# Substitutions in a nanobody designed against TusD

Target, the sulfur transfer complex subunit TusD from Pasteurellaceae: MRYVLQVTQPLYGGQGSALALQLAQTLLKCGHQLDQVFFYREGVYHGNAYTYPASDEPNLLLQWQAFARQYQVRLNLCVAAAQRRGVVSAQSAVDGMQDNLAAGFEIAGLGEFTRAVLDADRLISI

Starting nanobody (VHH): QVQLVETGGGLVQPGGSLRLSCTASGFTFSSKAMTWYRQAPGKQRELVAVIGSGDGRTNYTDSVRGRFTISRDNTKNMVYLQMNSLKPEDTAVYYCNVYLDESWGQGTQVTVSS

In silico complex, binder last:
């Protein structure tokens, strides 16, 4: 089945990111389709290149990046939510902001999210 | 300014039905995909249903598929949620929203209890 995984919890500060990554890996290992992961609200912090784990935390950014490369999954940030939280690419930057988008992540607009949600067989939000 | 007013909640027995309504203003309603979310006590808000702006395509989370129906009336700027075969786990505050918008109304309480 084709899944949409929407992630609203941040990269750090809780277990939401680790849970979402585990779910995404499990879906693909079970033979389901997950072409994209959508990051919205605080979830957009996953794409901030200027993050680093505390000494007692795993590097979840590297884990997400490795996951996306291994399974060819797109990691999409909502453009409005990302700009509101200071995560931008060269194309999405305004007012002198500089690109801080982490490798493996992309900025996507509302239309792409809407089409994906309407086309999916299953919807999951974390 | 986006404004969303949810109505139609209440107390209902398991197996019962309710119809929620949402009046929308402050934006071009017909051009926006609309959603229902719910939030149970101590839990995060979760997506329940989505309806597109154009052809009226819909989708649902698995927990409500086949029991709930989202619809809209663009002439009245209304979105609806018909909830059938209600279960205690459907107890929550229900919110309508523009998909991916971060502004929320007050919601409407649905309580399913025997």
């Amino acid at each position: 089945m084709r899944y949409v995984l929407q992630v609203t919890q941040p990269l750090y500060g809780g277990q939401g990111s680790a849970l979402a990554l585990q779910l995404a890996q499990t879906l693909l290992k079970c033979g389901h389709q997950l072409d994209q992961v959508f990051f919205y609200r605080e979830g957009v912090y996953h794409g901030n290149a200027y993050t680093y784990p505390a000494s007692d935390e795993p590097n979840l950014l590297l884990q997400w990046q490795a996951f996306a490369r291994q399974y060819q999954v797109r990691l999409n940030l909502c453009v409005a939510a990302a700009q509101r939280r200071g995560v931008v690419s060269a194309q999405s930057a305004v007012d002198g902001m500089q690109d801080n988008l982490a490798a493996g992540f992309e900025i996507a607009g509302l239309g792409e999210f809407t089409r994906a949600v309407l086309d999916a067989d299953r919807l999951i939000s974390i | 300014q986006v404004q969303l007013v949810e109505t139609g909640g209440g107390l209902v027995q398991p197996g019962g039905s309710l119809r929620l309504s949402c009046t929308a203003s402050g934006f071009t309603f017909s051009s926006k995909a609309m959603t229902w979310y719910r939030q149970a006590p101590g839990k995060q808000r979760e997506l329940v249903a989505v309806i597109g702006s154009g052809d009226g395509r819909t989708n649902y989370t698995d927990s409500v598929r086949g029991r709930f129906t989202i619809s809209r009336d663009n002439t009245k700027n209304m979105v609806y949620l018909q909830m059938n075969s209600l279960k205690p786990e459907d107890t929550a505050v229900y919110y309508c929203n523009v998909y991916l918008d971060e502004s929320w109304g007050q919601g409407t309480q649905v309580t399913v209890s025997s």

The site centres on a target helix bearing L110, F113, T114, R115, V117, L118 and D119. On one side, a loop leads to the strand residues R122 and L123; on the other lie Y40, R41 and a helix carrying A80 and R84. The starting binder reaches the L118 end with CDR2, and Y40 and L110 with CDR3.

All structures and effects described here come from computational prediction of the interface, not from measurement. Residues are numbered sequentially along each chain, not by an antibody scheme. Every substitution is in the binder, and each variant is compared with the parent sequence, the best design up to that point.

## R57K and N59Y

According to the prediction, R57K with N59Y makes the binder worse at holding the target. In CDR2, K57 keeps the arginine's contact with target L118 and salt bridge to D119, but loses its hydrogen bond to the L118 backbone. Y59 gives up the asparagine's bonds to the target backbone at V117 and A120, instead lying against V117, R122 and L123 and bonding to the L123 backbone. Binder Y99 also loses its hydrogen bond to target Q6. In this parent, the losses apparently outweigh the gains.

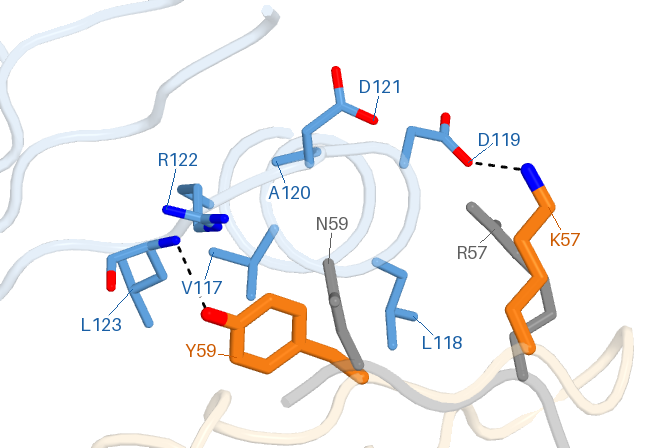
R57K and N59Y beside target V117 to L123, with old side chains in gray, new ones in orange and target residues in blue. These views use one predicted model apiece and draw its polar contacts as dashes; only those that persist from model to model count as bonds in the text.

## V50M and N59M

For V50M with N59M, the predicted consequence is that binding worsens. In CDR2, M50 meets target V117 and L118, just as valine does. M59 still touches target L123 but cannot make the asparagine's hydrogen bonds, and binder E102 loses its contact with target R41 and salt bridge to R85. Polar contacts are given up with nothing in return, which may account for the decline.

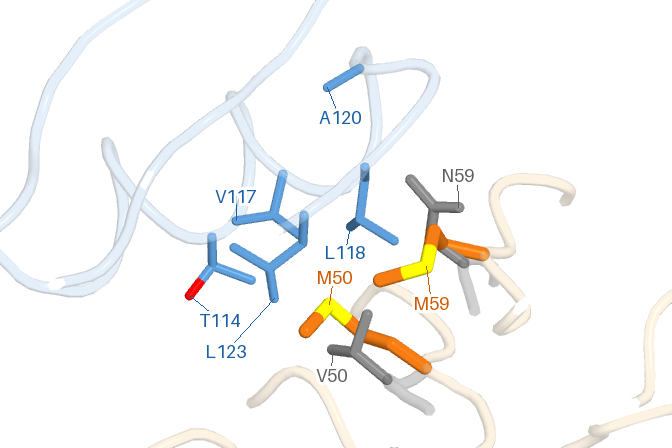
V50M and N59M with target T114, V117, L118, A120 and L123.

## L100A and E102D

The binder is altered by L100A and E102D, and its modelled grip is greatly loosened. The variant cannot be placed reliably on the target. In the parent's CDR3, L100 rests against target Y40, L110 and F113, while E102 forms salt bridges with R84 and R85. Shortening both side chains plausibly costs hydrophobic contact and electrostatic reach together.

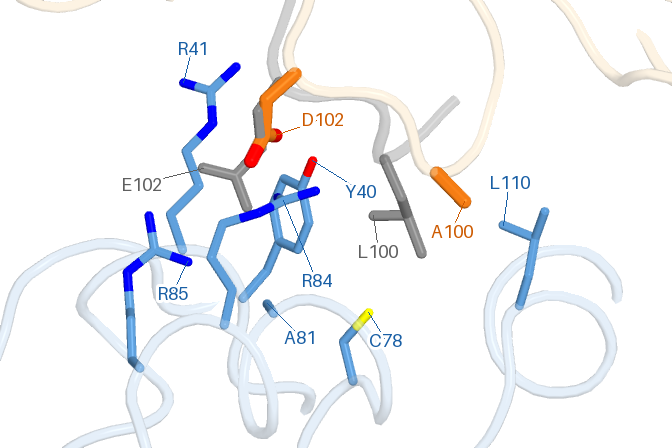
L100A and E102D laid onto the parent's pose, near target Y40, R41, R84, R85 and L110.

## G52S and Y99F

The G52S and Y99F substitutions severely compromise predicted affinity, and no dependable binding mode emerges. In the parent, CDR2 residue G52 grazes target L118, while CDR3 residue Y99 covers L110, F113, T114 and V117 and hydrogen-bonds to Q6. Phenylalanine lacks the hydroxyl for that bond, and serine may crowd a position suited to glycine, but the effects cannot be separated.

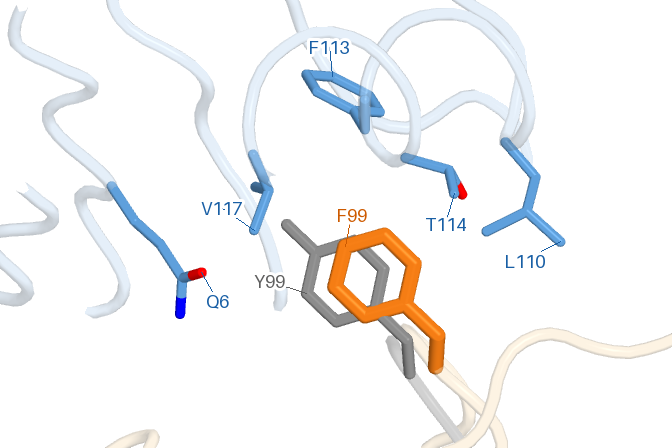
Y99F with target Q6, L110, F113, T114 and V117.

## A33D and Y99S

According to the prediction, A33D with Y99S makes the binder better at holding the target. In CDR1, where alanine only brushes target T114, D33 contacts T114 and L118 and forms a salt bridge with R115. S99 gives up the tyrosine's broad hydrophobic contact but hydrogen-bonds to target T114 and, backbone to backbone, to G111.

The binder shifts on the target: its L100 leaves target Y40, L110 and F113, its V50 reaches T114, and its framework Q44 engages T8 and R41. A new charge pair and a smaller residue against the helix may together favor this seating. The variant becomes the parent sequence.

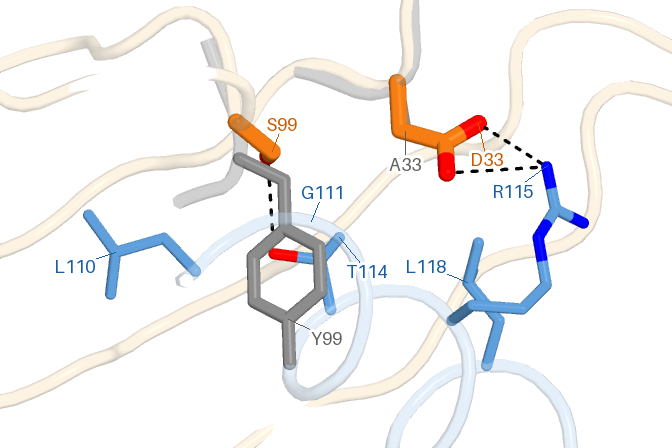
A33D and Y99S, with the old binder laid onto the new pose, near target L110, G111, T114, R115 and L118.

## S53Q and N59R

With S53Q and N59R, binding is computed to worsen. CDR2 position 53 stays at the fringe of target R115. R59 keeps the contact with target V117 and the bond to the A120 backbone, adds contact with L118, and moves its other backbone bond from V117 to L118. These contacts do not explain the decline.

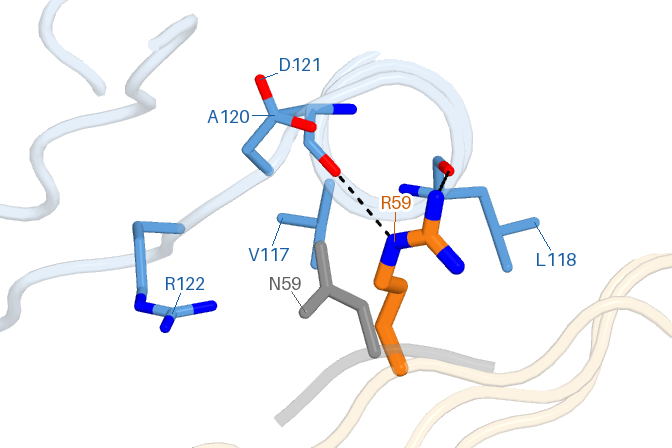
N59R with target V117, L118, A120, D121 and R122.

## V50L and R57K

The binder receives V50L and R57K, and its predicted grip tightens. L50 meets the same target residues as valine, T114, V117 and L118, perhaps filling the space more fully. K57 retains the L118 contact and D119 salt bridge, although it lies near the like charge of target R115.

Binder D55 gains a salt bridge with R115 while approaching the acidic D119. In the framework, Q44 now hydrogen-bonds to target T8 instead of R41, and R45 is no longer close to R41. This rearrangement of charges may contribute to the gain. Both substitutions are carried forward.

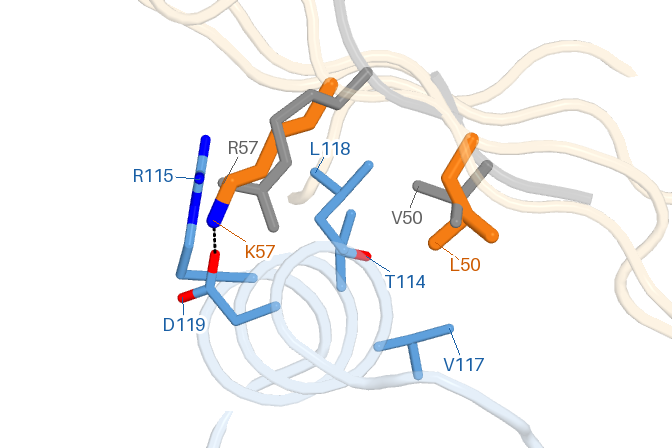
V50L and R57K with target T114, R115, V117, L118 and D119.

## L50P and N59Y

The L50P and N59Y substitutions boost predicted affinity. P50 keeps only the leucine's contact with target L118. Y59 again trades the asparagine's hydrogen bonds for one to the target L123 backbone, and spreads across V117, R122 and L123. In CDR3, E102 gains contact and a hydrogen bond with target Y40, while D101 leaves A80.

K57 and Y59 together fare worse in the starting design, so their value seems to depend on the pose and neighbouring residues. This variant becomes the parent sequence.

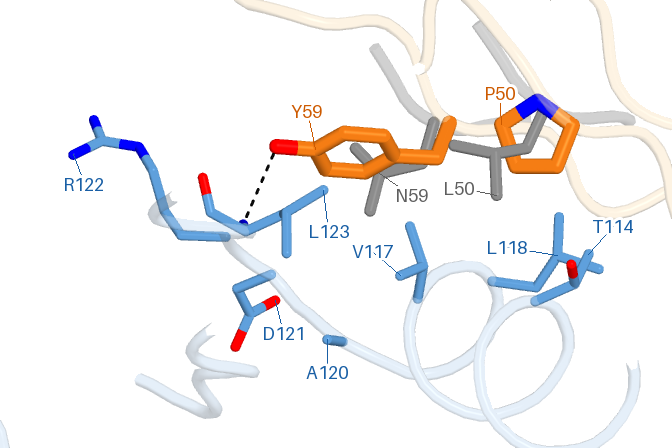
L50P and N59Y with target T114, V117, L118, R122 and L123.

## G52E and D101T

According to the prediction, G52E with D101T makes the binder far worse at holding the target, with no well-defined complex. In the parent, G52 only skims target R115 and L118, and D101 only skims L110. Little direct contact is at stake, so crowding at position 52 or a changed loop shape is a possible cause.

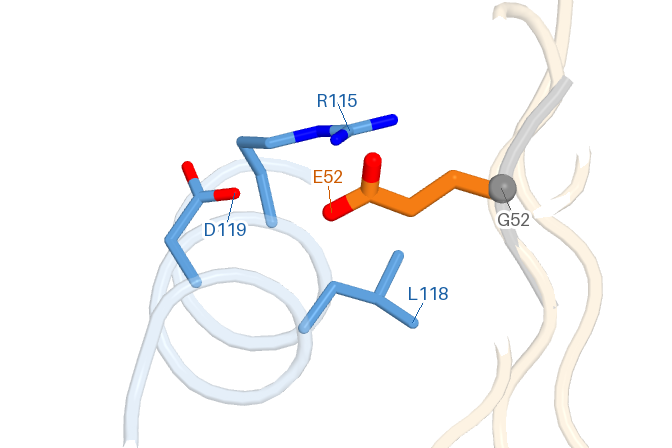
G52E laid onto the parent's pose, near target R115, L118 and D119.

## D55S and K57R

The expected consequence of D55S with K57R is weaker binding. S55 makes no lasting contact, so the salt bridge to target R115 disappears, along with the unfavorable approach to D119. R57 keeps the lysine's interactions and adds contact with target D119 and a bond to the L118 backbone. The decline despite these additions suggests that the charge pair with R115 matters.

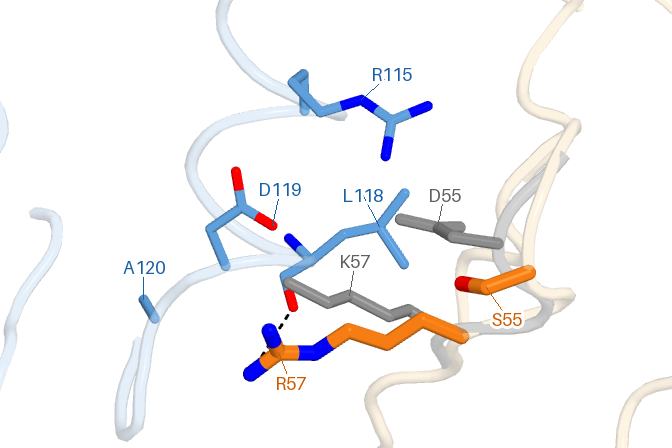
D55S and K57R with target R115, L118, D119 and A120.

## P50R and G52V

The binder is altered by P50R and G52V, which greatly loosens its modelled grip and leaves its placement uncertain. Both positions face target L118 in the parent. Arginine would bring a long, charged side chain to a hydrophobic surface, and valine a branched one where glycine has none; either could disturb the fit.

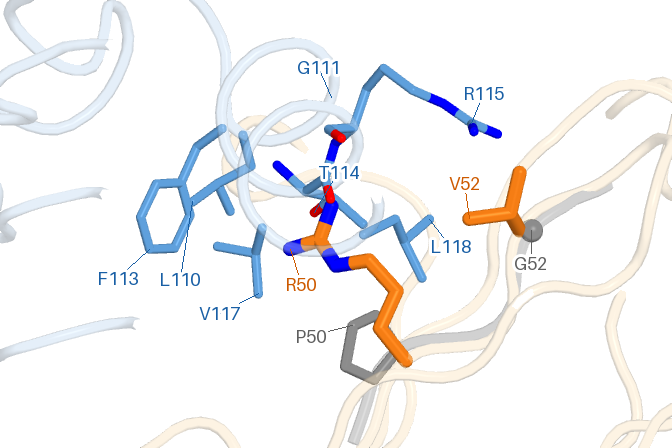
P50R and G52V laid onto the parent's pose, near target T114, R115, V117 and L118.

## D33E and I51K

The D33E and I51K substitutions sharply reduce predicted affinity, and the model finds no convincing docked arrangement. In the parent, D33 pairs with target R115 and touches L118, which I51 scarcely reaches. Glutamate preserves the charge but may be too long. Position 51 usually points into a nanobody's core, where lysine could be disruptive.

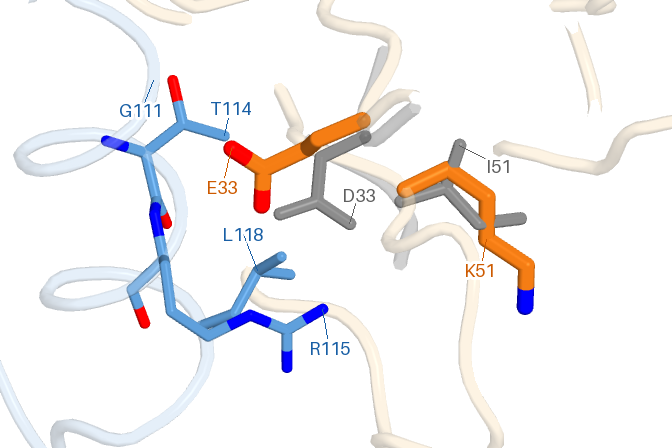
D33E and I51K laid onto the parent's pose, near target G111, T114, R115 and L118.

## P50V and S99F

According to the prediction, P50V with S99F makes the binder far worse at holding the target, and its position cannot be assigned with confidence. The parent's P50 rests on target L118, and S99 now only grazes G111 and T114. Valine is accommodated at position 50 in earlier parents, so the bulky ring at 99, or the combination, is the more likely cause.

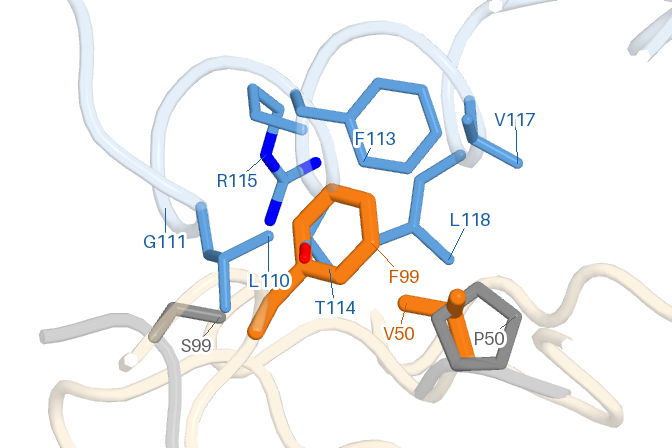
P50V and S99F laid onto the parent's pose, near target L110, G111, T114, V117 and L118.

## P50I and Y59F

With P50I and Y59F, predicted binding holds about level. I50 adds target T114 and V117 to the L118 contact. F59 loses the L123 backbone bond and the R122 contact but lies against V117, L118 and L123. Binder D101 takes over the hydrogen bond to target Y40 from E102 and pairs with R84, while binder D33 and L47 lose contact with target L118 and L123, respectively. Gains and losses appear to balance, and the parent sequence is retained.

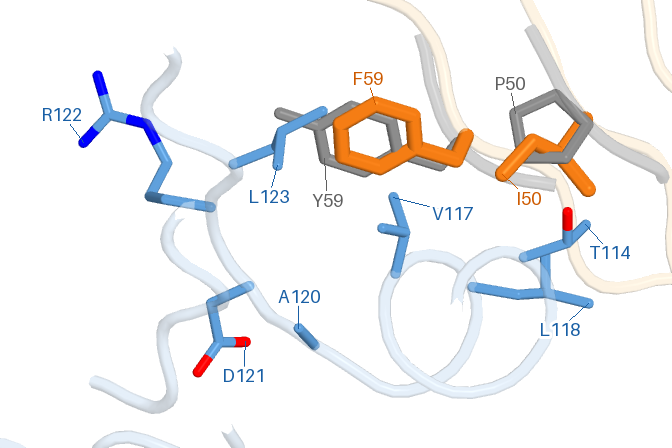
P50I and Y59F with target T114, V117, L118, R122 and L123.

## N97I and S99D

The binder takes N97I and S99D in CDR3, and its computed grip stays much as it was. I97, like asparagine, is barely within reach of target L110. D99 settles against target G111 without forming a salt bridge. Neither adds much to the interface, and the parent sequence stands.

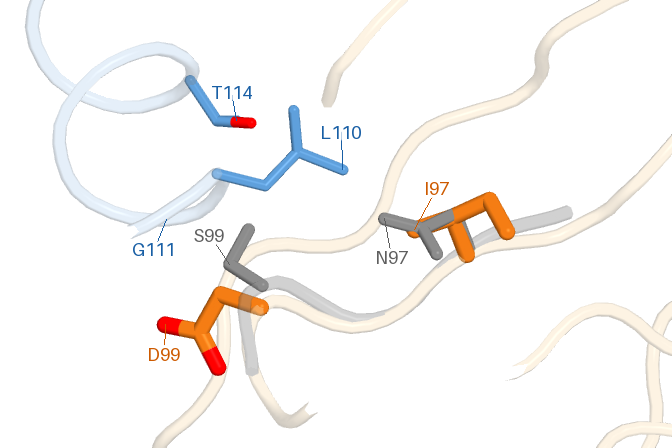
N97I and S99D with target L110, G111 and T114.

## S99F and E102D

The S99F and E102D substitutions compromise predicted affinity. F99 contacts target L110 and makes a backbone hydrogen bond with G111, so the ring can be accommodated. D102 keeps the contact with target A80 and salt bridge to R84, but loses the glutamate's contacts with Y40 and L110, including the Y40 hydrogen bond. The shorter acid probably cannot span this patch.

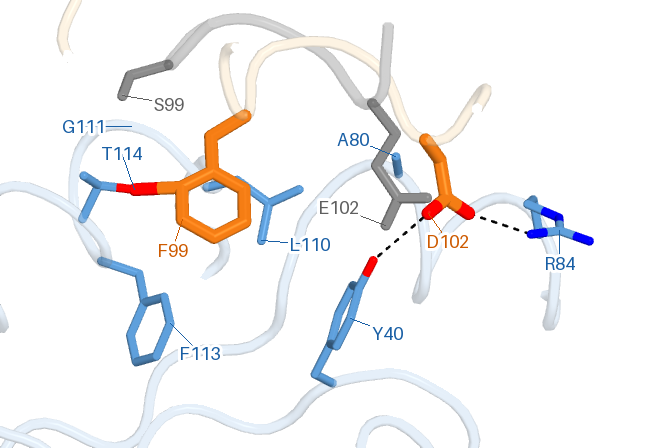
S99F and E102D with target Y40, A80, R84, L110 and G111.

## K57F and S99N

According to the prediction, K57F with S99N makes the binder far worse at holding the target, with no trustworthy bound structure. Phenylalanine cannot reproduce the lysine's salt bridge to target D119. That loss is a plausible cause, since the parent's S99 has little contact to lose, although an effect of N99 cannot be excluded.

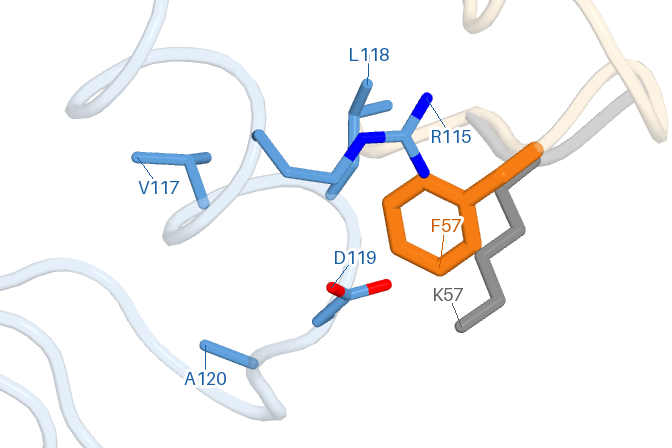
K57F laid onto the parent's pose, near target R115, V117, L118 and D119.

## D55G and Y59I

For D55G with Y59I, binding is predicted to worsen greatly. G55 forfeits the salt bridge to target R115. I59 touches target V117 and D121 but loses R122 and L123, including the backbone bond, and binder E102 loses its hydrogen bond to target Y40. New contacts from binder D33 to target T114 and from P50 to V117 apparently do not compensate.

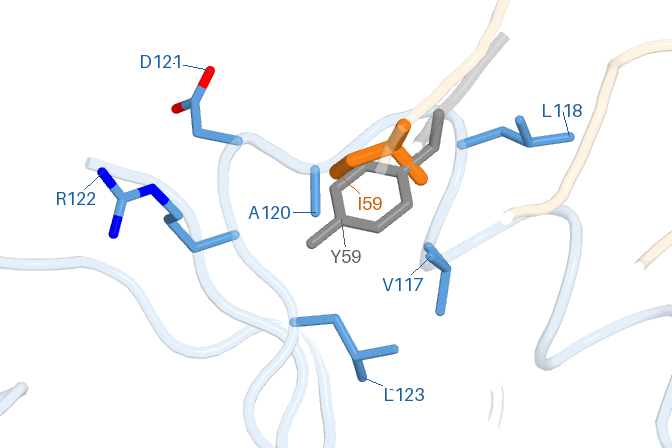
Y59I with target V117, L118, D121, R122 and L123.

## The resulting design

The best design overall is the L50P and N59Y variant: QVQLVETGGGLVQPGGSLRLSCTASGFTFSSKDMTWYRQAPGKQRELVAPIGSGDGKTYYTDSVRGRFTISRDNTKNMVYLQMNSLKPEDTAVYYCNVSLDESWGQGTQVTVSS

It differs from the start by A33D, V50P, R57K, N59Y and Y99S. It is predicted to bind far better than the starting nanobody, and its modelled interface is moderately confident.

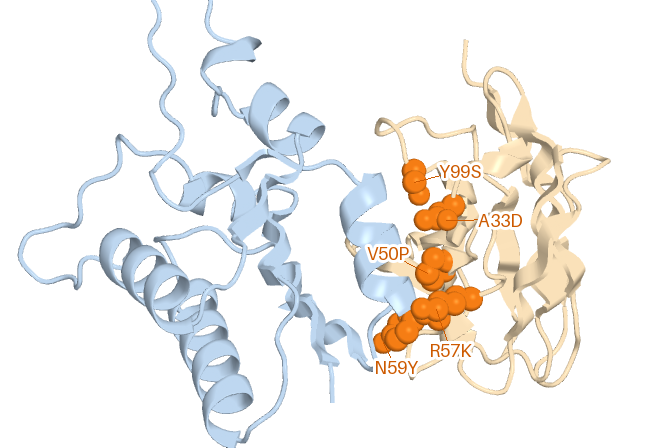
The whole final complex, with the target in pale blue, the binder in pale orange and side chains that differ from the start as orange spheres.

## What the predictions favor against TusD

Because substitutions come in pairs, individual preferences remain inferences. The predictions favor charge complementarity along the target helix: aspartates at binder positions 33 and 55 facing target R115, and a basic residue at 57, lysine in the best design, facing D119. Between these charges, target L118 is covered by binder D33, K57 and a nonpolar residue at 50, where proline serves, as does isoleucine alongside F59.

At the edges, the final pose favors an aromatic ring at binder position 59 across target V117 and L123, and a glutamate at 102 long enough to reach both target Y40 and R84. Framework residues Q44 and L47 add contacts with target T8 and L123. A small polar residue suffices at binder position 99.

The predictions argue against removing the acid at 55 or the base at 57, shortening E102, or replacing G52. Every variant that alters this glycine fares far worse, even though it hardly touches the target.